User: The target is a DUF4406 domain-containing protein from Flavobacterium.

Target sequence: MNQTIYIAGKVTGELPEPTTDKFKKKQIELEGKGFDVVNPIEVVNNVNENWHTAMEMCLQALESCDAIFMVPCYVDSKGAKVELKRAKEMGIQIYYNLKEII

Starting antibody Fv, with heavy (HC) and light (LC) chains each numbered sequentially: VH: QVQLQQSGPRLVRPSQTLSLTCAISGDSISASGVAWSWIRQSPSRGLEWLGRTLLFDRWINDYAVSVKSRITVNPDTSRNQFTLQLNSVTPEDTALYYCARSYLRGSRGLRHAFDYWGQGTLVTVSS VL: QSALTQPASVSGSPGQSITISCTGTSSERGFLNKVNWYQQHPDKAPKVLLYEVSKRPSGVSSRFSGSKSGNTASLTISGLQAEDQADYHCSSRGIFTPYVFGGGTKLTVL

The two are predicted to dock like this:
């Protein structure tokens, strides 16, 4: 049975197409490791969505995951840091790079 | 041992507010990683999750789309209980109402399962 | 109605095995990995039977087993007994709604 992993990284303030490509590439990599992936860009599915509403949707999606993957750009993202804090509170697995995944 | 004890009126008139209380013993409403939900059951719709409250950094409420314009779930930390308020009820809101606990962490409990339920309150909405 | 589809009823004889299905309609793949099953006897609250598809809480008989294939989770009851006559509910989580229940299945033991 596959575990579900959430991708956290910087979205707000970024160019939409490069950001979408970055998350899609990470998704493919994680699927290759055997995960079902929750991609926050697909969860919100609206580039113009209000930040608070988008954050609520993403945190609810994260709640259903077994793990979170922190894309390096997360260090510059208020939203991704909120998600990291939630993941710690939930006690789920946190990954910072692919080689941590065995 | 965790117990959930429900109270509240069993007959409510259409257009009024349905109000129920769930008192918690053997656990804290402020327990980290625990969600407190209201669920109802009717012959026509089966079990239906309505909403919940839980505490992380702040109180978070989530509501089912079908009722979110009418529902409020409030924690009461001083009495270790939580309430359901459902506004503008109609006969379609007639149901057996349960409160229930679910655990958001997998390390110690039945993650995302409702492991403790109240005794149920049959609420009739009728003139 | 519900986003999870269960048969309205199933029946079996004592000693037989029966299976109850729970099929998602448009759920994300990963969320059906978290299917829970509840047993509900008349006039009682539901009781957790299985969680995370196939895990049994302490005190639940090994006669109850669960599996998942694609968008369908299954509860199997082997060695059917009279006390297994009850309603059975599946539930899952979704991206946009924390909890979803199936419509329920009435099991009759003949």
């Amino acid at each position: 049975m596959n575990q579900t992993i959430y991708i956290a990284g910087k979205v707000t303030g970024e160019l939409p197409e490069p950001t979408t490509d970055k998350f899609k590439k990470k998704q493919i990599e994680l699927e290759g490791k055997g995960f079902d992936v929750v991609n926050p860009i697909e969860v919100v599915n609206n580039v113009n969505e209000n930040w608070h509403t988008a954050m609520e949707m993403c945190l609810q999606a994260l709640e259903s995951c077994d793990a979170i993957f922190m894309v390096p750009c997360y260090v510059d993202s208020k939203g991704a840091k909120v998600e990291l804090k939630r993941a710690k509170e939930m006690g789920i697995q946190i990954y910072y790079n692919l080689k941590e995944i065995i | 041992q965790v117990q959930l004890q429900q109270s509240g009126p069993r007959l409510v008139r259409p257009s009024q507010t349905l109000s129920l209380t769930c008192a918690i013993s053997g656990d804290s409403i402020s327990a980290s990683g625990v969600a407190w939900s209201w669920i109802r059951q009717s012959p026509s719709r089966g079990l239906e999750w309505l909403g919940r409250t839980l505490l992380f950094d702040r109180w978070i409420n989530d509501y089912a789309v079908s009722v979110k314009s009418r529902i409020t779930v409030n924690p009461d930390t001083s009495r270790n209980q939580f309430t359901l308020q459902l506004n503008s009820v109609t006969p379609e809101d007639t149901a057996l109402y349960y409160c229930a606990r679910s655990y958001l962490r997998g390390s110690r409990g039945l993650r995302h399962a409702f492991d403790y339920w109240g005794q149920g309150t049959l609420v009739t909405v009728s003139s | 109605q519900s986003a999870l589809t269960q048969p309205a009823s199933v029946s079996g004889s004592p000693g037989q095995s029966i299976t109850i299905s729970c099929t998602g309609t448009s759920s994300e793949r990963g969320f059906l990995n978290k299917v829970n099953w509840y047993q509900q006897h008349p006039d009682k609250a539901p009781k957790v039977l299985l969680y995370e598809v196939s895990k049994r809480p302490s005190g639940v008989s090994s006669r109850f087993s669960g599996s998942k294939s694609g968008n369908t989770a299954s509860l199997t009851i082997s060695g059917l007994q009279a006390e297994d006559q009850a309603d059975y509910h599946c539930s899952s989580r979704g991206i946009f709604t924390p909890y979803v229940f199936g419509g329920g299945t009435k099991l009759t033991v003949l």

Expert: Every structure and outcome here is a computed prediction, and none has been confirmed by experiment.

User: HC Leu104, in CDR-H3, rests against target Glu63. Evaluate HC L104H: better binder, worse binder, or equivalent?

Expert: A far worse binder, by prediction. The design has no reliable pose, so the histidine's contacts cannot be read and the cause stays open. The starting design remains the parent.

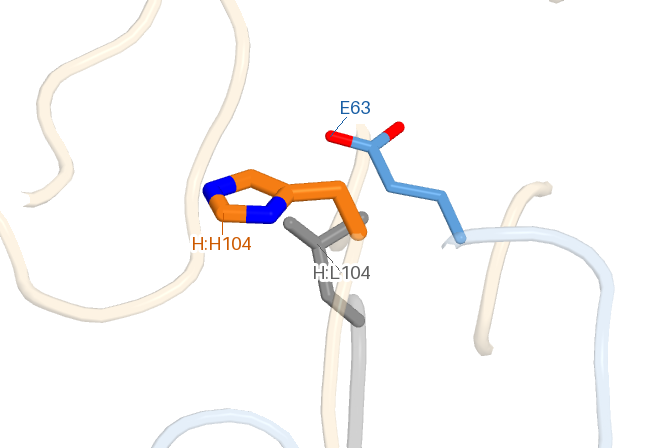
HC L104H beside target Glu63, with the old side chain gray, the new one orange and target residues blue. Only one of the repeated predictions is pictured each time, with dashes for its possible hydrogen bonds; the discussion ignores those that don't recur across predictions.

User: HC Gly106, in the same loop, has no stable contact with the target. Does HC G106K impair binding?

Expert: No, it improves predicted binding. Lys106 hydrogen-bonds to the backbone of target Asp66, makes a backbone-to-backbone hydrogen bond with Met90 and lies against Ile92. LC Lys68 also gains contact with target Met1. The long, positive side chain probably reaches a partly acidic, partly hydrophobic patch that glycine cannot. This design becomes the parent.

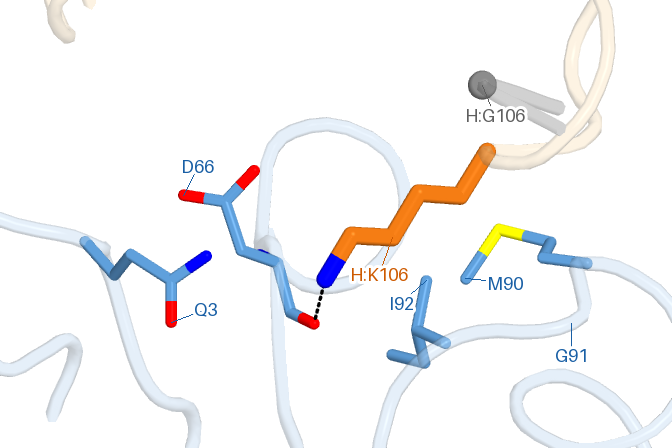
HC G106K with target Gln3, Asp66, Met90, Gly91 and Ile92.

User: HC Asp57, in CDR-H2, forms a salt bridge with target Lys85 but sits near the like-charged Glu89. LC Arg29, in CDR-L1, grazes target Glu42. Should I expect HC D57T with LC R29K to leave binding intact, or change it?

Expert: Expect a change, much for the worse. The pose shifts, and Thr57 only brushes target Glu89, Met90 and Gly91. Lys29 finds no lasting partner, and LC Lys68 leaves target Met1. The lost salt bridge is a plausible cause, though this design cannot separate the swaps. Neither is kept.

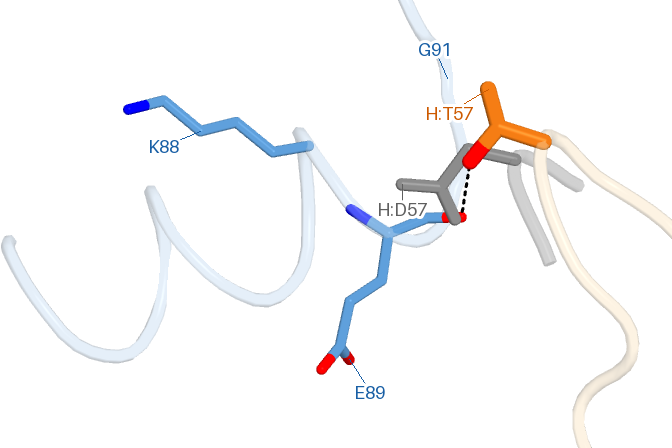
HC D57T with target Lys88, Glu89 and Gly91, the old binder overlaid on the new pose.

User: Would HC D57A alone, replacing that partner of target Lys85, be a gain or a loss for binding?

Expert: A large predicted loss. Ala57 hardly reaches target Glu89, and a new backbone hydrogen bond from LC Thr97 to target Gln60 does not compensate. Both replacements give up the bridge to Lys85, suggesting that its attraction outweighs any repulsion from Glu89. HC Asp57 stays.

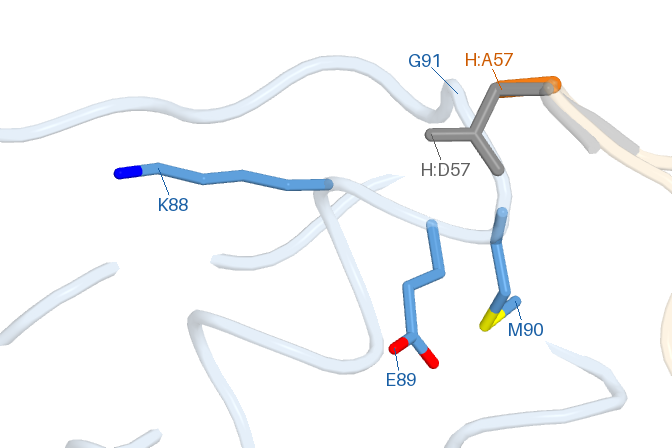
HC D57A with target Lys88, Glu89, Met90 and Gly91, the old binder overlaid on the new pose.

User: HC Arg105, in CDR-H3, hydrogen-bonds to the backbone of target Glu89 and leans on Met90. Is HC R105Y better, worse or equivalent?

Expert: Far worse in the prediction, so the parent stands. Tyr105 lies against target Glu89 and Met90 without the hydrogen bond. A flexible, positive arginine may suit this spot beside a glutamate better than a rigid, neutral ring.

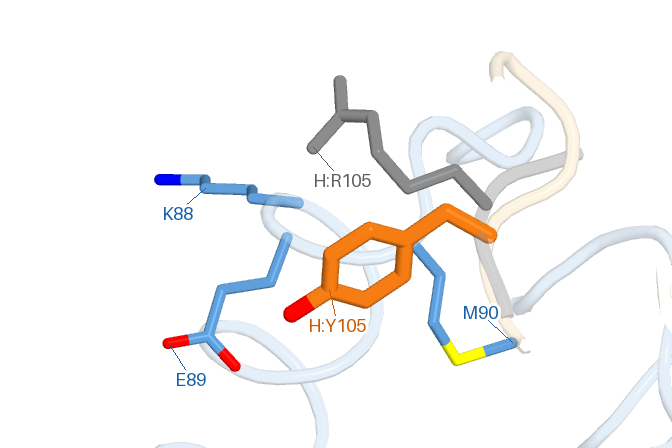
HC R105Y with target Lys88, Glu89 and Met90.

User: HC Arg111, also in CDR-H3, hydrogen-bonds to the backbones of target Glu63 and Cys65 and forms a salt bridge with Asp66. Does HC R111H impair binding?

Expert: Yes, predicted binding is severely impaired. His111 holds no steady contact, and LC Lys68 loses target Met1. Histidine is shorter and mostly uncharged, so it probably can neither span the backbone carbonyls nor pair with the aspartate. The swap is dropped.

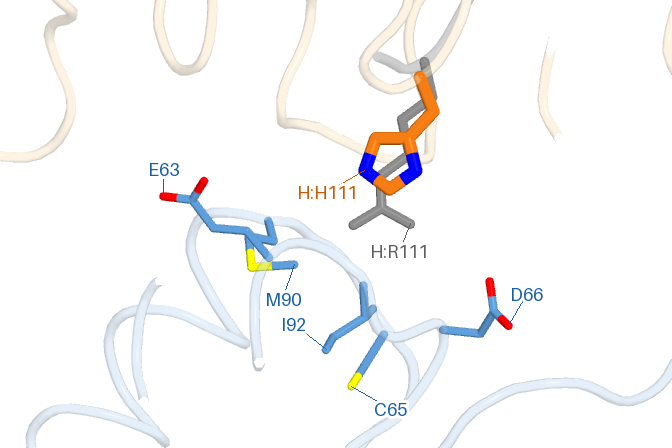
HC R111H with target Glu63, Cys65, Asp66, Met90 and Ile92.

User: HC Leu104 and Arg111 both meet target Glu63, and the arginine also holds Cys65 and Asp66. Should I expect HC L104V with HC R111V to leave binding intact, or change it?

Expert: Expect it to change sharply for the worse. Val104 just skims target Met90, Val111 has no stable partner, and HC Asp62 sits near the like-charged target Glu63. Valine seems too short for either job, although each swap's share is unknown. The parent is unchanged.

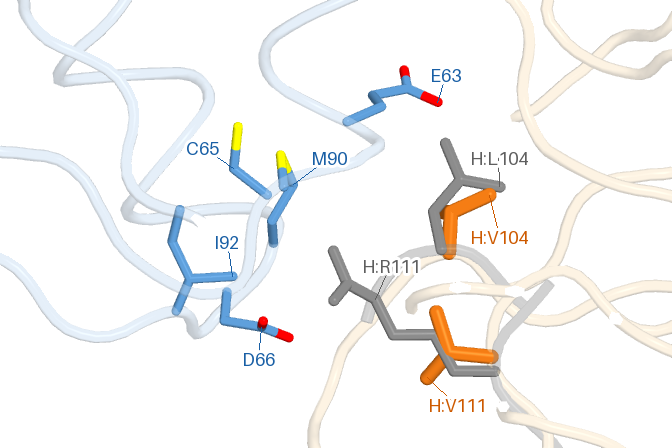
HC L104V and HC R111V with target Glu63, Cys65, Asp66, Met90 and Ile92.

User: LC Gly30, in CDR-L1, makes no consistent contact. LC Arg93, in CDR-L3, lies against target Glu63 and Ser64, with a salt bridge to the first and a hydrogen bond to the second. Would LC G30W with LC R93L be a gain or a loss?

Expert: A predicted gain. Trp30 settles on target Val38, while Leu93 still touches target Ser64 but gives up the polar bonds. New hydrophobic contact may more than repay that loss, especially as HC Arg52 already pairs with target Glu63. Neither swap can be credited alone, and both pass into the new parent alongside HC G106K.

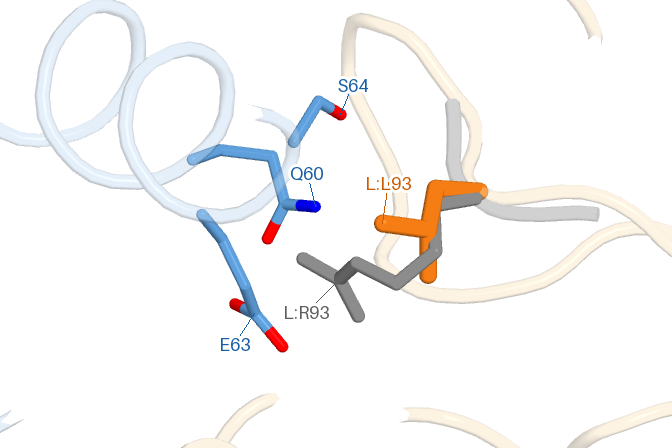
LC R93L with target Gln60, Glu63 and Ser64.

User: HC Ile60, in CDR-H2, lightly touches target Arg86, while HC Arg105 holds target Glu89 and Met90. Evaluate HC I60K with HC R105Y: better, worse or equivalent?

Expert: A much worse binder, as modelled. Lys60 stays at the fringe of target Arg86, and Tyr105 meets target Glu89 and Met90 without the backbone bond. Given its earlier result, the tyrosine could account for the drop, leaving the lysine's effect unclear. Neither carries forward.

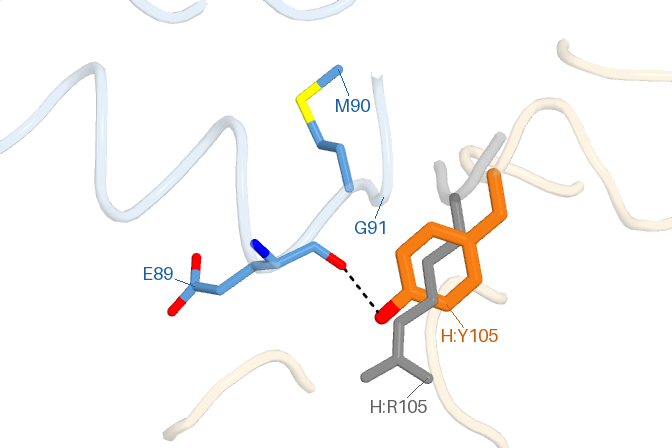
HC R105Y with target Glu89, Met90 and Gly91.

User: LC Asn33, in CDR-L1, hydrogen-bonds to target Thr4 and Asp36. Does LC N33D impair binding?

Expert: Yes, computed binding falls steeply. Asp33 keeps the bond to target Thr4 but puts a negative charge near target Asp36 and Asp66, and LC Trp30 comes off target Val38. The likely problem is trading a hydrogen-bond donor for a carboxylate that these acids repel. LC Asn33 stays.

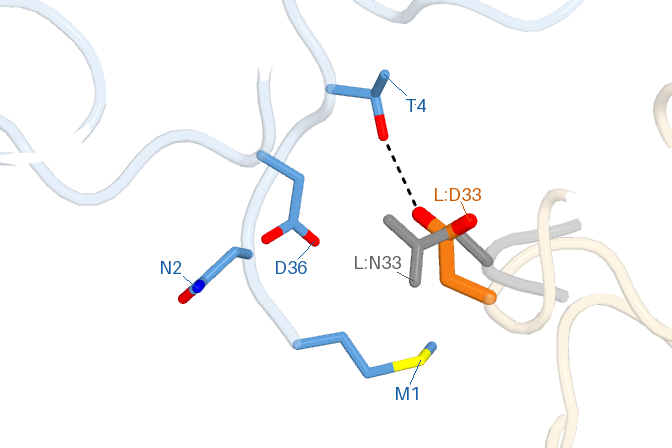
LC N33D with target Met1, Asn2, Thr4 and Asp36.

User: In this parent, HC Arg105 still bonds to the target's Glu89 backbone and touches Met90. Should I expect HC R105Y alone to leave binding intact here, or change it?

Expert: Change it, with a large predicted decline. Tyr105 keeps the backbone bond this time and contacts both residues, but HC Lys106 loses its hold on target Asp66, Met90 and Ile92. That one bond therefore cannot explain the preference for arginine, whose charge or fit within the loop may matter more. The parent stands.

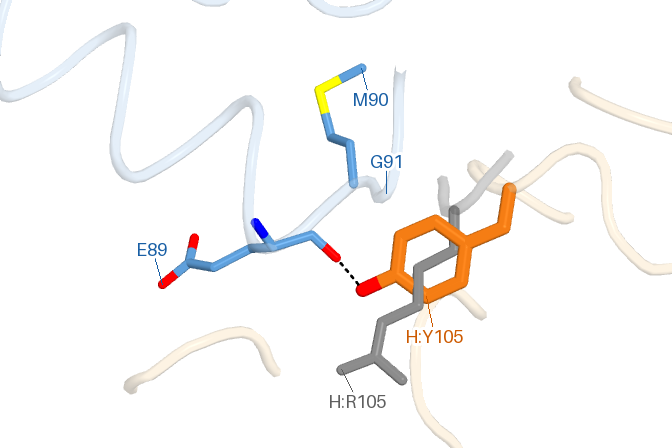
HC R105Y beside target Glu89, Met90 and Gly91.

User: LC Pro98, in CDR-L3, sits against target Gln60. Would LC P98L, together with HC R105Y at the contact with target Glu89 and Met90, be a gain or a loss?

Expert: A heavy loss is predicted. Leu98 only grazes target Gln60 and Glu63. Tyr105 touches its usual neighbours without the hydrogen bond, and HC Lys106 loses its bond to the target's Asp66 backbone. Since the tyrosine alone is so costly, this says little about the leucine. Both are set aside.

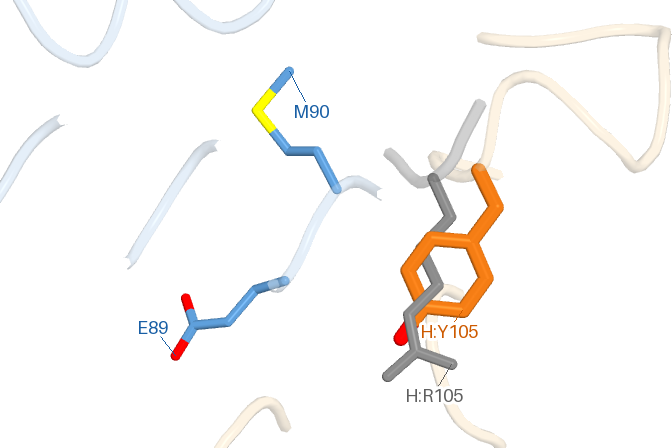
HC R105Y with target Glu89 and Met90.

User: HC Ser107, in CDR-H3, has no regular target partner, whereas HC Arg105 has Glu89 and Met90. Evaluate HC R105Y with HC S107N: better, worse or equivalent?

Expert: A worse binder in the prediction, so neither is kept. Tyr105 rests on target Glu89 and Met90, and Asn107 makes no lasting contact. The drop is smaller than with R105Y alone, so the asparagine may soften it, but its contacts do not show how.

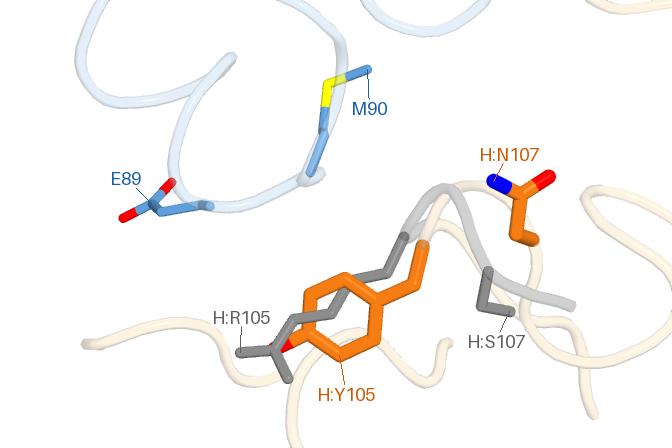
HC R105Y and HC S107N with target Glu89 and Met90.

User: HC Phe56, in CDR-H2, lies against target Arg86 and Glu89, and HC Leu104 against target Glu63. Does HC F56W with HC L104H impair binding?

Expert: No; predicted binding is left about intact. Trp56 keeps both contacts and adds target Met90, while His104 touches and hydrogen-bonds to target Glu63. HC Lys106 gains packing against target Asp66, and HC Arg105 loses it against Met90, so gains and losses may cancel.

Histidine is tolerated here, unlike in the starting design, but that could reflect either the tryptophan or the swaps already adopted. With no clear improvement, the parent stays.

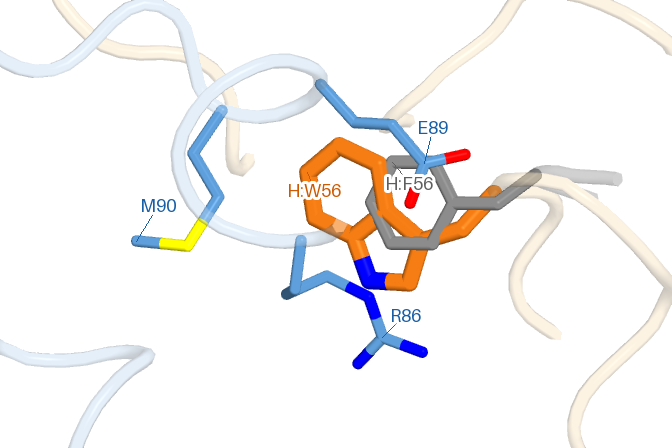
HC F56W with target Arg86, Glu89 and Met90.

User: In CDR-L3, LC Ile95 brushes target Met57, Gln60 and Ala61, and LC Pro98 rests on Gln60. Should I expect LC I95H with LC P98L to leave binding intact, or change it?

Expert: Expect a change for the worse. His95 meets target Val43, Leu98 keeps target Gln60, and framework HC Lys68 gains a salt bridge with target Glu56. These contacts do not explain the decline or single out either swap. Both are dropped.

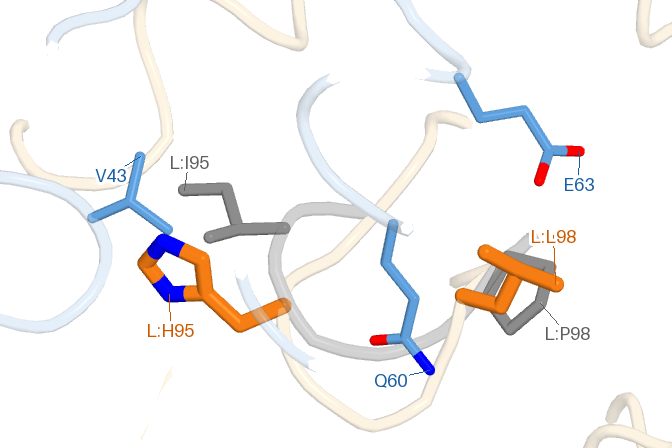
LC I95H and LC P98L with target Val43, Gln60 and Glu63.

User: Would HC F56E, replacing the ring against target Arg86 and Glu89, be a gain or a loss?

Expert: A large computed loss. Glu56 finds no stable contact, and HC Arg52, Leu104 and His112 lose their salt bridge or packing with target Glu63, though LC Phe31 gains target Gln60. Removing the ring, perhaps compounded by repulsion from target Glu89, seems to loosen the wider interface. The parent is retained.

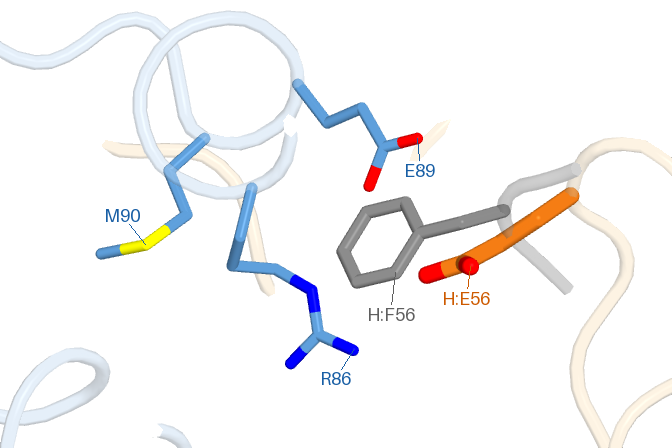
HC F56E with target Arg86, Glu89 and Met90.

User: At that same contact with target Arg86 and Glu89, evaluate HC F56V: better, worse or equivalent?

Expert: Far worse, by prediction. Val56 reaches target Glu89 but not Arg86, and a new salt bridge from HC Lys68 to target Glu56 does not make up for it. Hydrophobicity alone appears insufficient, and a broad ring is probably needed to cover both side chains. HC Phe56 stays.

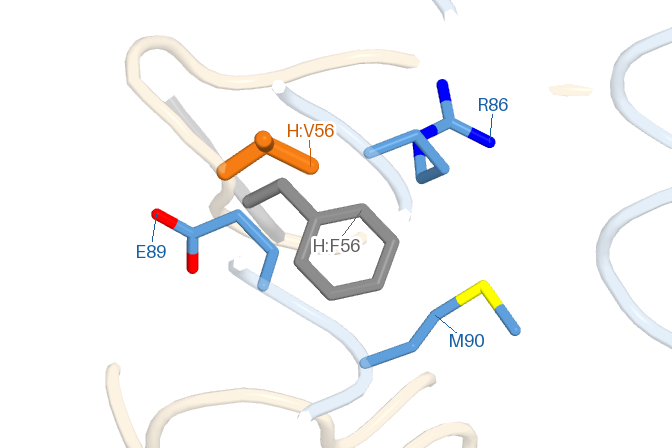
HC F56V with target Arg86, Glu89 and Met90.

User: Which design is best overall?

Expert: The one carrying HC G106K, LC G30W and LC R93L. It is predicted to bind far better than the start, with moderate confidence in the modelled interface.

Its sequence: VH: QVQLQQSGPRLVRPSQTLSLTCAISGDSISASGVAWSWIRQSPSRGLEWLGRTLLFDRWINDYAVSVKSRITVNPDTSRNQFTLQLNSVTPEDTALYYCARSYLRKSRGLRHAFDYWGQGTLVTVSS VL: QSALTQPASVSGSPGQSITISCTGTSSERWFLNKVNWYQQHPDKAPKVLLYEVSKRPSGVSSRFSGSKSGNTASLTISGLQAEDQADYHCSSLGIFTPYVFGGGTKLTVL

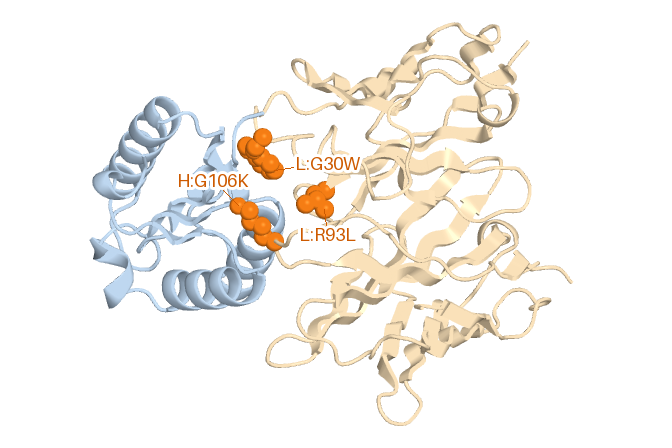
The whole final complex, with the target pale blue, the binder pale orange and side chains that differ from the start as orange spheres.

User: What does this target want from a binder?

Expert: The predictions favor positive charges and hydrogen-bond donors around target Glu63 and Asp66. HC Arg111 and Lys106 have the most direct support, with HC Arg52, HC His112 and LC Lys34 also engaging that patch. Along target Lys85 to Met90, they favor an acid at HC 57, a broad aromatic ring at HC 56 and arginine at HC 105. On the light chain, they favor a neutral amide at LC 33 and, as a pair, LC Trp30 on target Val38 and LC Leu93 on target Ser64.

They argue against shorter, neutral side chains at HC 111, tyrosine at HC 105, losing the ring at HC 56 or the charge at HC 57, and placing an acid at LC 33 beside the target's aspartates.